# Mutating a nanobody against a DUF5615 family PIN-like protein

The target was a DUF5615 family PIN-like protein from Cyclobacteriaceae.

Target sequence: MIIFDENIEQRLVSKIENEGFEFVSIKGNYQGLSDKEIIHLAKEMQATIITEDKDFGELFFAHGLKNCSVIFLRYSRNEFEEVFNNLLSVLNNVLNKESLQFITIRAKSIRIKKI

Starting nanobody, numbered sequentially along the chain: QVQLVESGGGSVQAGGSLRLSCAASGNTFNLNSMGWFRQAPGKEREGVAALEIVFGKTYYADSVKGRFTVSLDNAKNTVYLQMNSLKPEDTALYYCAAREIIYPDGPLDPGRWAYWGQGTQVTVSA

The predicted pose of the binder on its target:
């Protein structure tokens, strides 16, 4: 189960949907939730959050809200294909892991940290 | 805080086989890649084989494809390099390396690896 934060571009959401992943988009169903509320929702749903928001990372680590796995995307829109390919590799290999993880995806690198 | 210890080097005649081992210890739970590099006298260090632990992907230098196999024992944090059909050109000091960051477009680039072993010598005589 995936939760897309409201700022994730629709092109990326649509391509991931076409790969058959189960997801909820905050933009569609949960508009207006705070980041803490999104983390709580992800814990309840046993979902992984996908976000581009650097303030989310600060909240997650600095305030000890390590209750779900997070994929943090850092890319420019001209890097879409590389980031999609990296995201797809991560989702296929780590989405159902028992341990919680914080994953940073860039066009040229992937960092996976267990939390 | 990661230590890498290679073993299994030695001397062999051309056409022979060797198996290298590299045991990782210390803070290893965030290692995402392990690999093998080599350096012959007077040459630059080059990538030989790498394994991305999470994705299960392997990469090989063109010069070793079909002859060398990299594998991992997850329970022991140990990566292996099975080297078959060895040639005199494979003579080198072989290094184990590890990293936390995965670089999909540079898996054999020595400059993108964080932790290194001290190396084990492989000598292949004609």
């Amino acid at each position: 189960m995936i939760i897309f934060d409201e700022n994730i571009e629709q092109r990326l959401v649509s391509k991931i949907e076409n790969e058959g992943f189960e997801f909820v988009s905050i933009k569609g169903n949960y508009q207006g939730l705070s980041d803490k509320e999104i983390i709580h929702l992800a814990k309840e749903m046993q979902a992984t959050i996908i976000t581009e928001d650097k303030d989310f990372g600060e909240l997650f680590f600095a305030h000890g809200l390590k209750n779900c796995s997070v994929i943090f995307l850092r890319y420019s829109r001209n890097e879409f294909e590389e980031v999609f390919n990296n995201l797809l590799s991560v989702l296929n290999n780590v989405l159902n892991k028992e341990s919680l993880q914080f994953i940073t995806i860039r066009a040229k690198s992937i960092r996976i940290k267990k939390i | 805080q990661v230590q890498l210890v290679e073993s299994g080097g030695g001397s062999v005649q051309a056409g022979g086989s060797l198996r290298l081992s590299c045991a990782a210890s210390g803070n290893t739970f965030n290692l995402n890649s392990m690999g093998w590099f080599r350096q012959a006298p007077g040459k630059e260090r080059e990538g030989v084989a790498a394994l991305e632990i999470v994705f299960g992907k392997t990469y090989y230098a063109d010069s070793v494809k079909g002859r060398f196999t990299v594998s991992l024992d997850n329970a022991k944090n140990t990566v292996y390099l099975q080297m078959n059909s060895l040639k005199p050109e494979d003579t080198a000091l072989y290094y184990c390396a590890a990293r936390e960051i995965i670089y999909p477009d540079g898996p054999l680039d020595p400059g993108r690896w964080a932790y290194w072993g001290q190396g084990t010598q492989v000598t292949v005589s004609a």

Every structure and binding effect described here was predicted by computation, not measured.

## Candidate 1: N32V + E100Y

In the binder, N32 of CDR1 hydrogen-bonded to the backbone of target I112, and E100 of CDR3 formed a salt bridge with target R111. The double mutant ranked worse than its parent, the starting design. V32 and Y100 only grazed those partners, and either mutation could have been responsible.

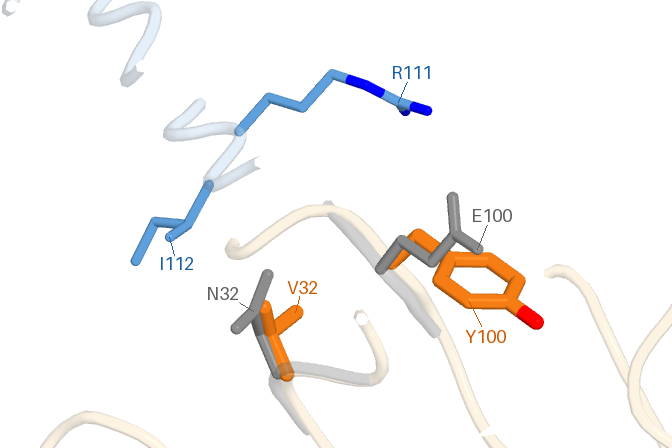
N32V + E100Y beside target R111 and I112, with old side chains gray, new ones orange and target residues blue. In every panel, a dashed line is a polar contact in that particular model; a bond that most other predictions lack is treated as absent in the text.

## Candidate 2: N32I

Isoleucine replaced binder N32, removing the amide that bonded to target I112. This was predicted to diminish binding sharply. No reliable bound structure emerged, perhaps because a bulky, branched side chain fitted poorly here.

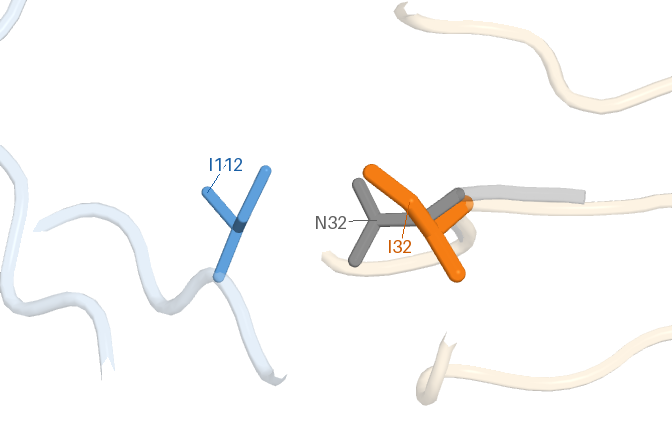
N32I beside target I112.

## Candidate 3: F55G

Binder F55, in CDR2, lay against target S89, V90 and N93 on a helix and I110 on a strand. With glycine there, the design ranked far worse. It could not be placed confidently on the target, suggesting a need for hydrophobic bulk between helix and strand.

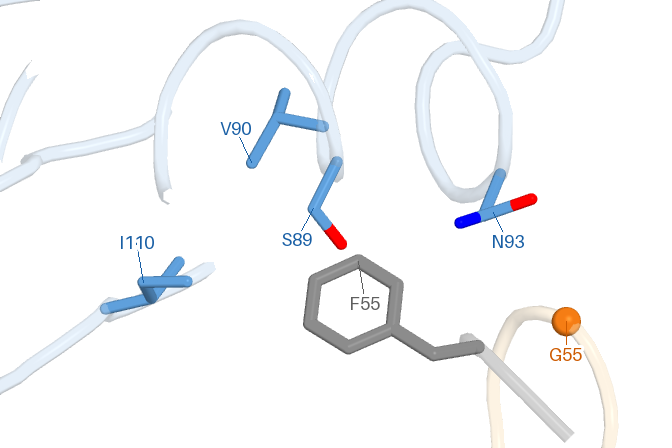
F55G with target S89, V90, N93 and I110.

## Candidate 4: N30D + P104S

Binder N30, in CDR1, touched target K113 and hydrogen-bonded to the K114 backbone, while P104 of CDR3 merely brushed target N86 and K108 to I110. The ranking hardly moved, and the parent was kept. D30 preserved the contacts of N30, and S104 gained hydrogen bonds to the target K108 backbone. Binder F29 lost its contact with target K114, so gains and losses may have cancelled.

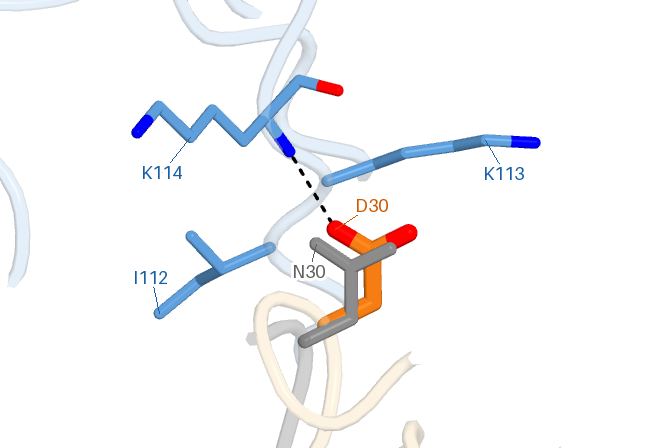
N30D with target I112, K113 and K114.

## Candidate 5: N32A

Alanine removed the group through which binder N32 bonded to target I112. Expected affinity was essentially unchanged, and the mutation was not adopted. A32 made no lasting target contact, though binder V54 gained one with target V94. The hydrogen bond appeared dispensable.

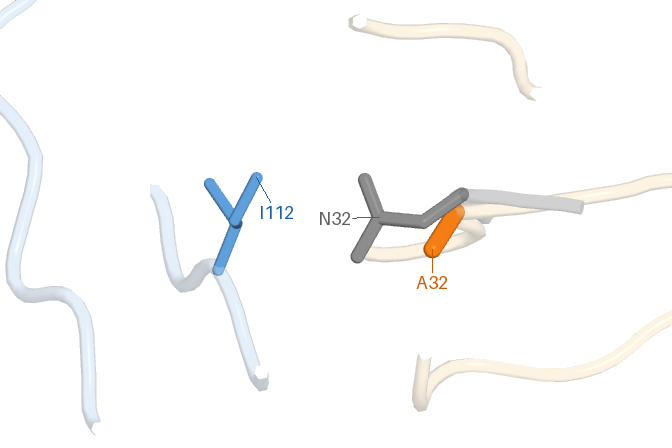
N32A beside target I112.

## Candidate 6: F55Y + D105S

These mutations added a hydroxyl to binder F55, against the target helix, and removed the CDR3 charge that paired D105 with target K108. Together they were expected to reduce affinity. Y55 touched target V90, N93 and I112 and hydrogen-bonded to target Q101, while S105 had no stable partner. Either the altered packing or the lost charge could have explained the decline.

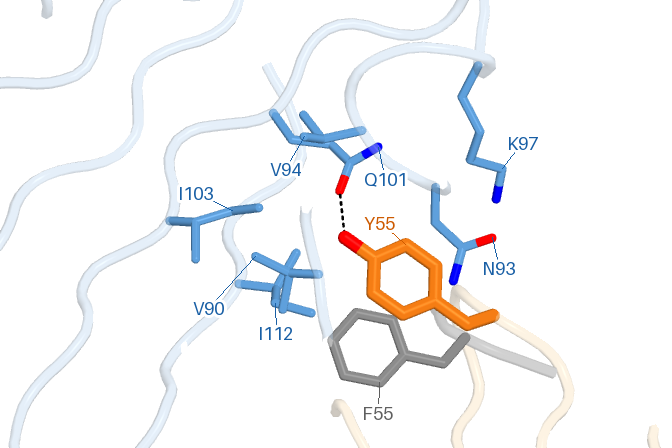
F55Y, with the old binder overlaid on the new pose, among target residues including V90, N93, Q101 and I112.

## Candidate 7: I101Y + P104G

In CDR3, binder I101 rested against target R111, and P104 made only glancing contacts. The candidate ranked far below the parent and yielded no trustworthy pose. Tyrosine may have crowded the strand, or glycine may have loosened the loop.

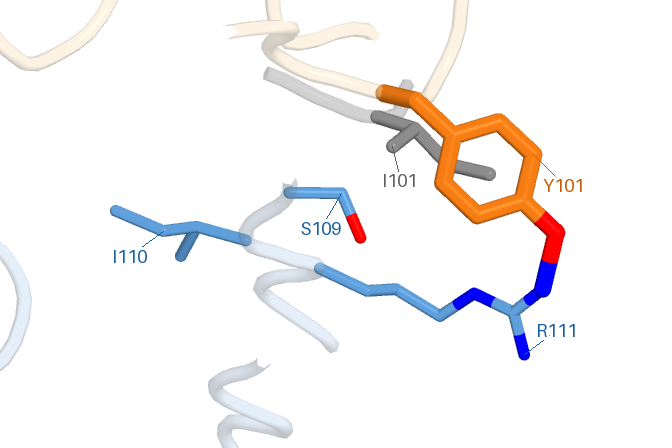
I101Y with target S109, I110 and R111.

## Candidate 8: N32S

A smaller polar residue replaced binder N32, the hydrogen-bond partner of target I112. Predicted binding stayed about the same, so the parent remained. S32 held no steady target contact, again suggesting that a small side chain was enough here.

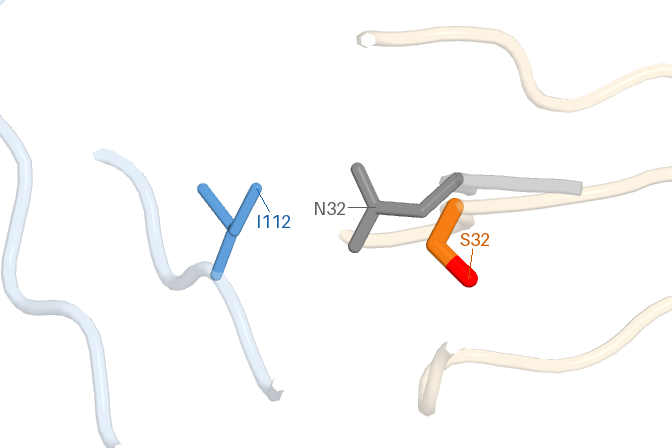
N32S beside target I112.

## Candidate 9: N30L

Leucine took the place of binder N30, which contacted target K113 and the K114 backbone. The design ranked worse. L30 did not engage the target, and binder F29 lost target K114. Since candidate 4 had tolerated that F29 loss, the missing contacts at position 30 were the likelier cause.

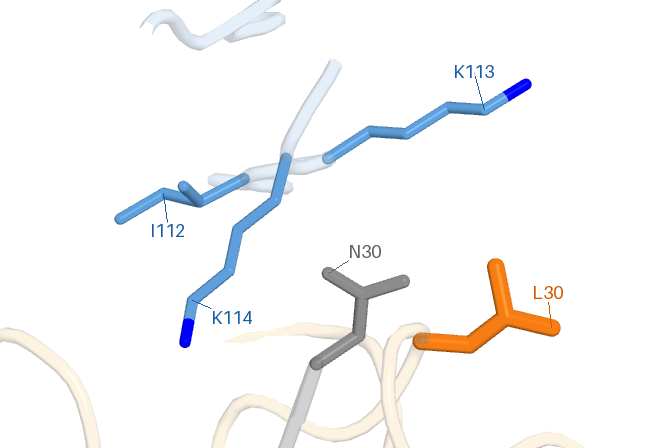
N30L with target I112, K113 and K114.

## Candidate 10: V54T + I101L

Binder V54, in CDR2, packed against target I112, as binder I101 did against target R111. Changing both was expected to reduce affinity greatly. No dependable complex was obtained, so contacts could not show whether the polarity of threonine or the shape of leucine was at fault.

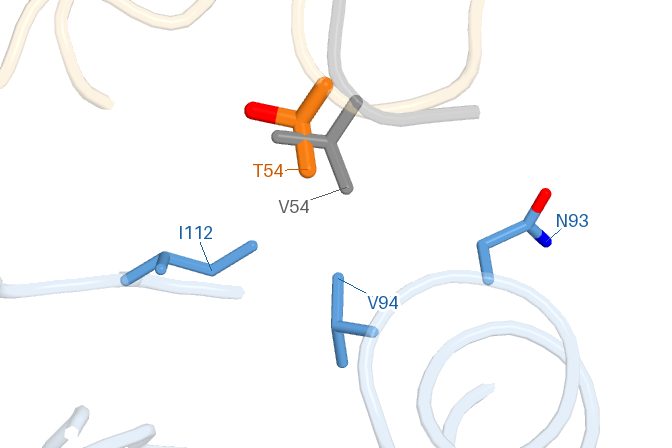
V54T with target N93, V94 and I112.

## Candidate 11: N32L

Binder N32, bonded to the target I112 backbone, became leucine. The mutation was predicted to diminish binding. L32 packed against target R111 and I112, but the salt bridge from binder E100 to R111 disappeared. Hydrophobic bulk here probably disturbed a more valuable neighboring interaction.

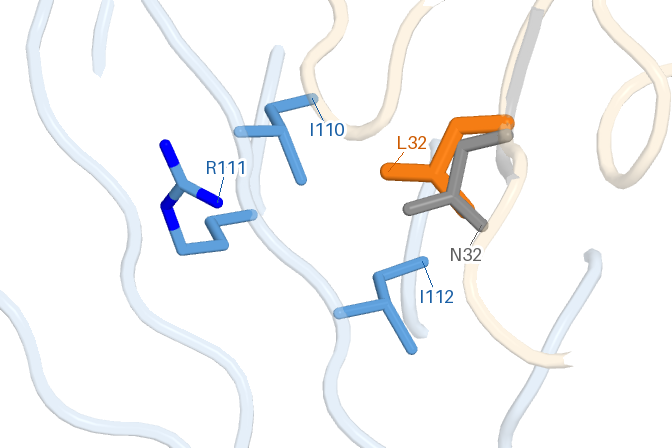
N32L with target I110, R111 and I112.

## Candidate 12: F55L + E100D

Binder F55 spanned the target helix and I110, and binder E100 paired with target R111. With smaller side chains at both positions, the design ranked better and became the parent.

L55 contacted target N93 and I112, while D100 kept the salt bridge and added a backbone hydrogen bond to R111. Binder N32 and I101 also gained packing against target I112 and S109, respectively. The loops may have settled closer to the strand, although neither mutation was tested alone.

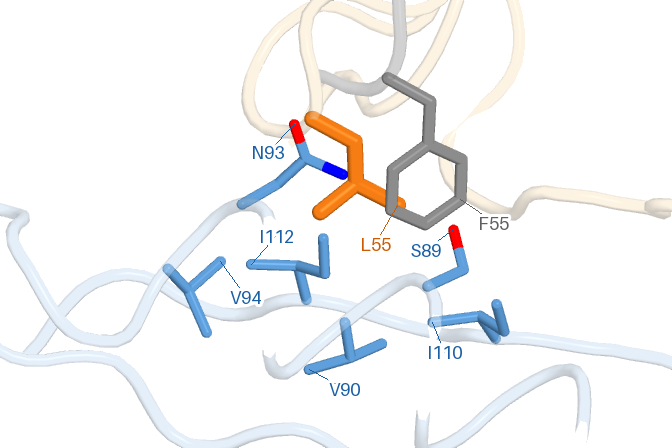
F55L with target S89, V90, N93, V94, I110 and I112.

## Candidate 13: D100K

Lysine reversed the charge of binder D100, the partner of target R111. The result ranked far worse than the new parent. K100 scarcely reached the target, and binder I101 and D105 lost their interactions with target S109 and K108, respectively. Repulsion from R111 was a plausible contributor.

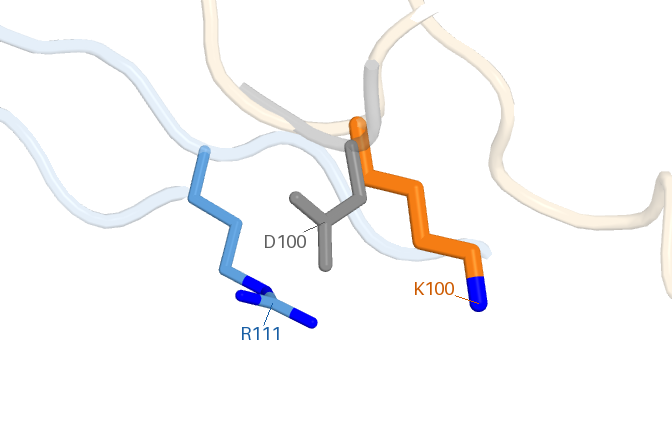
D100K beside target R111.

## Candidate 14: D100H

Histidine, which is mostly neutral, replaced the same binder aspartate opposite target R111. A large drop in affinity was predicted. H100 only skimmed the target, and binder I101 lost its packing against target S109 and R111. Losing the acid thus seemed costly even without a charge reversal.

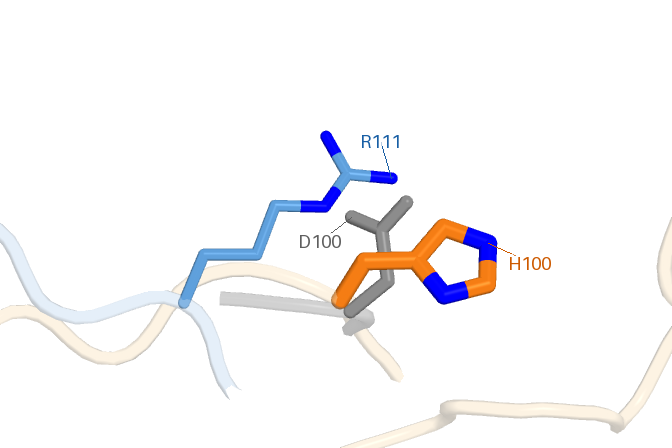
D100H beside target R111.

## Candidate 15: P104T

In the parent, binder P104 lay against target I110. Threonine was predicted to boost binding, and this candidate became the parent, carrying F55L + E100D with it.

T104 formed hydrogen bonds to the target K108 backbone, including one from its own backbone. Proline lacks a backbone NH and a hydroxyl, so threonine probably extended the pairing of CDR3 with the target. Binder D105 exchanged its salt bridge to K108 for packing. Serine had bonded similarly in candidate 4 without benefit, so the methyl group of threonine or the other sequence differences may also have mattered.

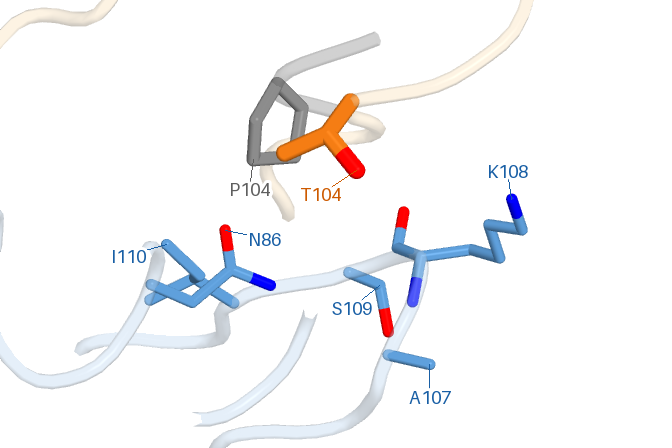
P104T with target N86 and A107 to I110.

## Candidate 16: I101Q + I102W

Binder I101 touched target S109 and R111, while its neighbor I102 packed against target I110 and paired with its backbone. The double mutation was expected to reduce affinity severely. Binder Q101 still touched R111 and hydrogen-bonded to S109, whereas W102 kept only the backbone bond. Hydrogen bonds apparently could not replace the fit of one or both isoleucines.

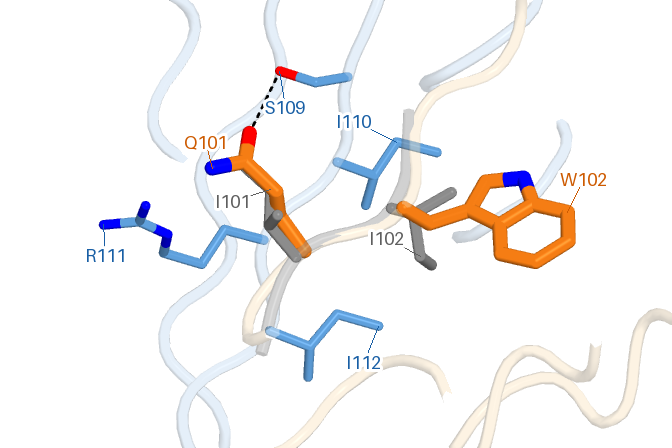
I101Q + I102W with target S109 to I112.

## Candidate 17: D100Y + Y103N

Binder D100 formed the salt bridge to target R111, and Y103, also in CDR3, leaned on target S109. This pair ranked far worse than the parent. Y100 retained the backbone hydrogen bond but not the salt bridge, and N103 made little contact. Either loss may have outweighed the restored salt bridge between binder D105 and target K108.

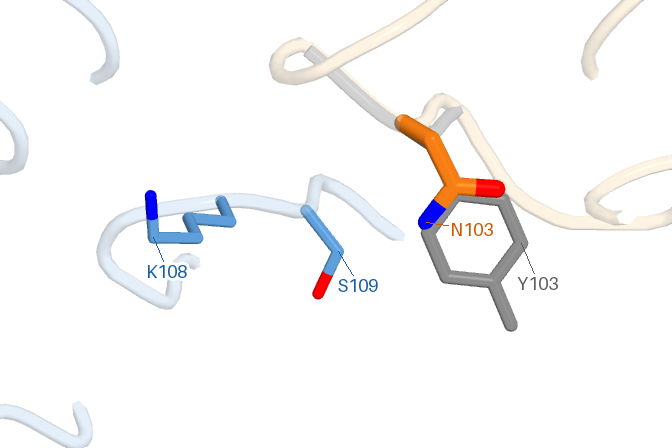
Y103N with target K108 and S109.

## The final design and what the target favors

Candidate 15, carrying F55L + E100D + P104T, was the best overall. It ranked far better than the starting design, and its interface was predicted with confidence.

Final sequence: QVQLVESGGGSVQAGGSLRLSCAASGNTFNLNSMGWFRQAPGKEREGVAALEIVLGKTYYADSVKGRFTVSLDNAKNTVYLQMNSLKPEDTALYYCAARDIIYTDGPLDPGRWAYWGQGTQVTVSA

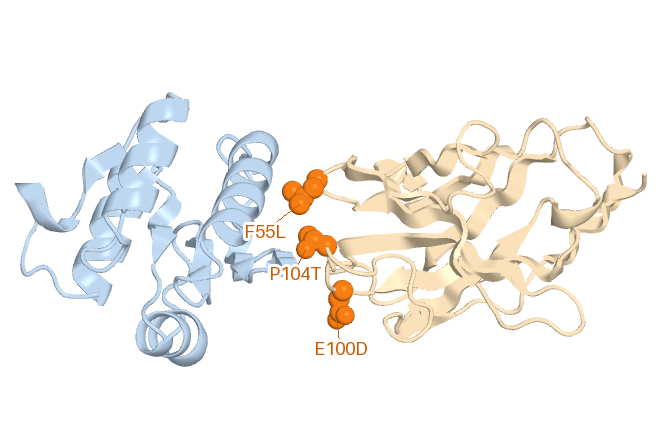
The final complex, with the target pale blue, the binder pale orange and the mutated side chains as orange spheres.

The predictions favored a CDR3 running along target K108 to R111, held by backbone hydrogen bonds from binder positions 100, 102 and 104. The preferred side chains were aspartate at 100, facing target R111, isoleucines at 101 and 102, tyrosine at 103 and threonine at 104, although the evidence for 101 to 103 came only from double mutants. A salt bridge from binder D105 appeared optional.

In CDR2, the best design set the aliphatic V54 and L55 against target I112, with L55 also reaching the helix at V90 and N93. In CDR1, the predictions favored a polar residue at 30 that could bond to the target K114 backbone, and asparagine or a small residue at 32. They argued against leucine at binder position 30, bulky hydrophobes at 32, glycine at 55 and loss of the negative charge at 100.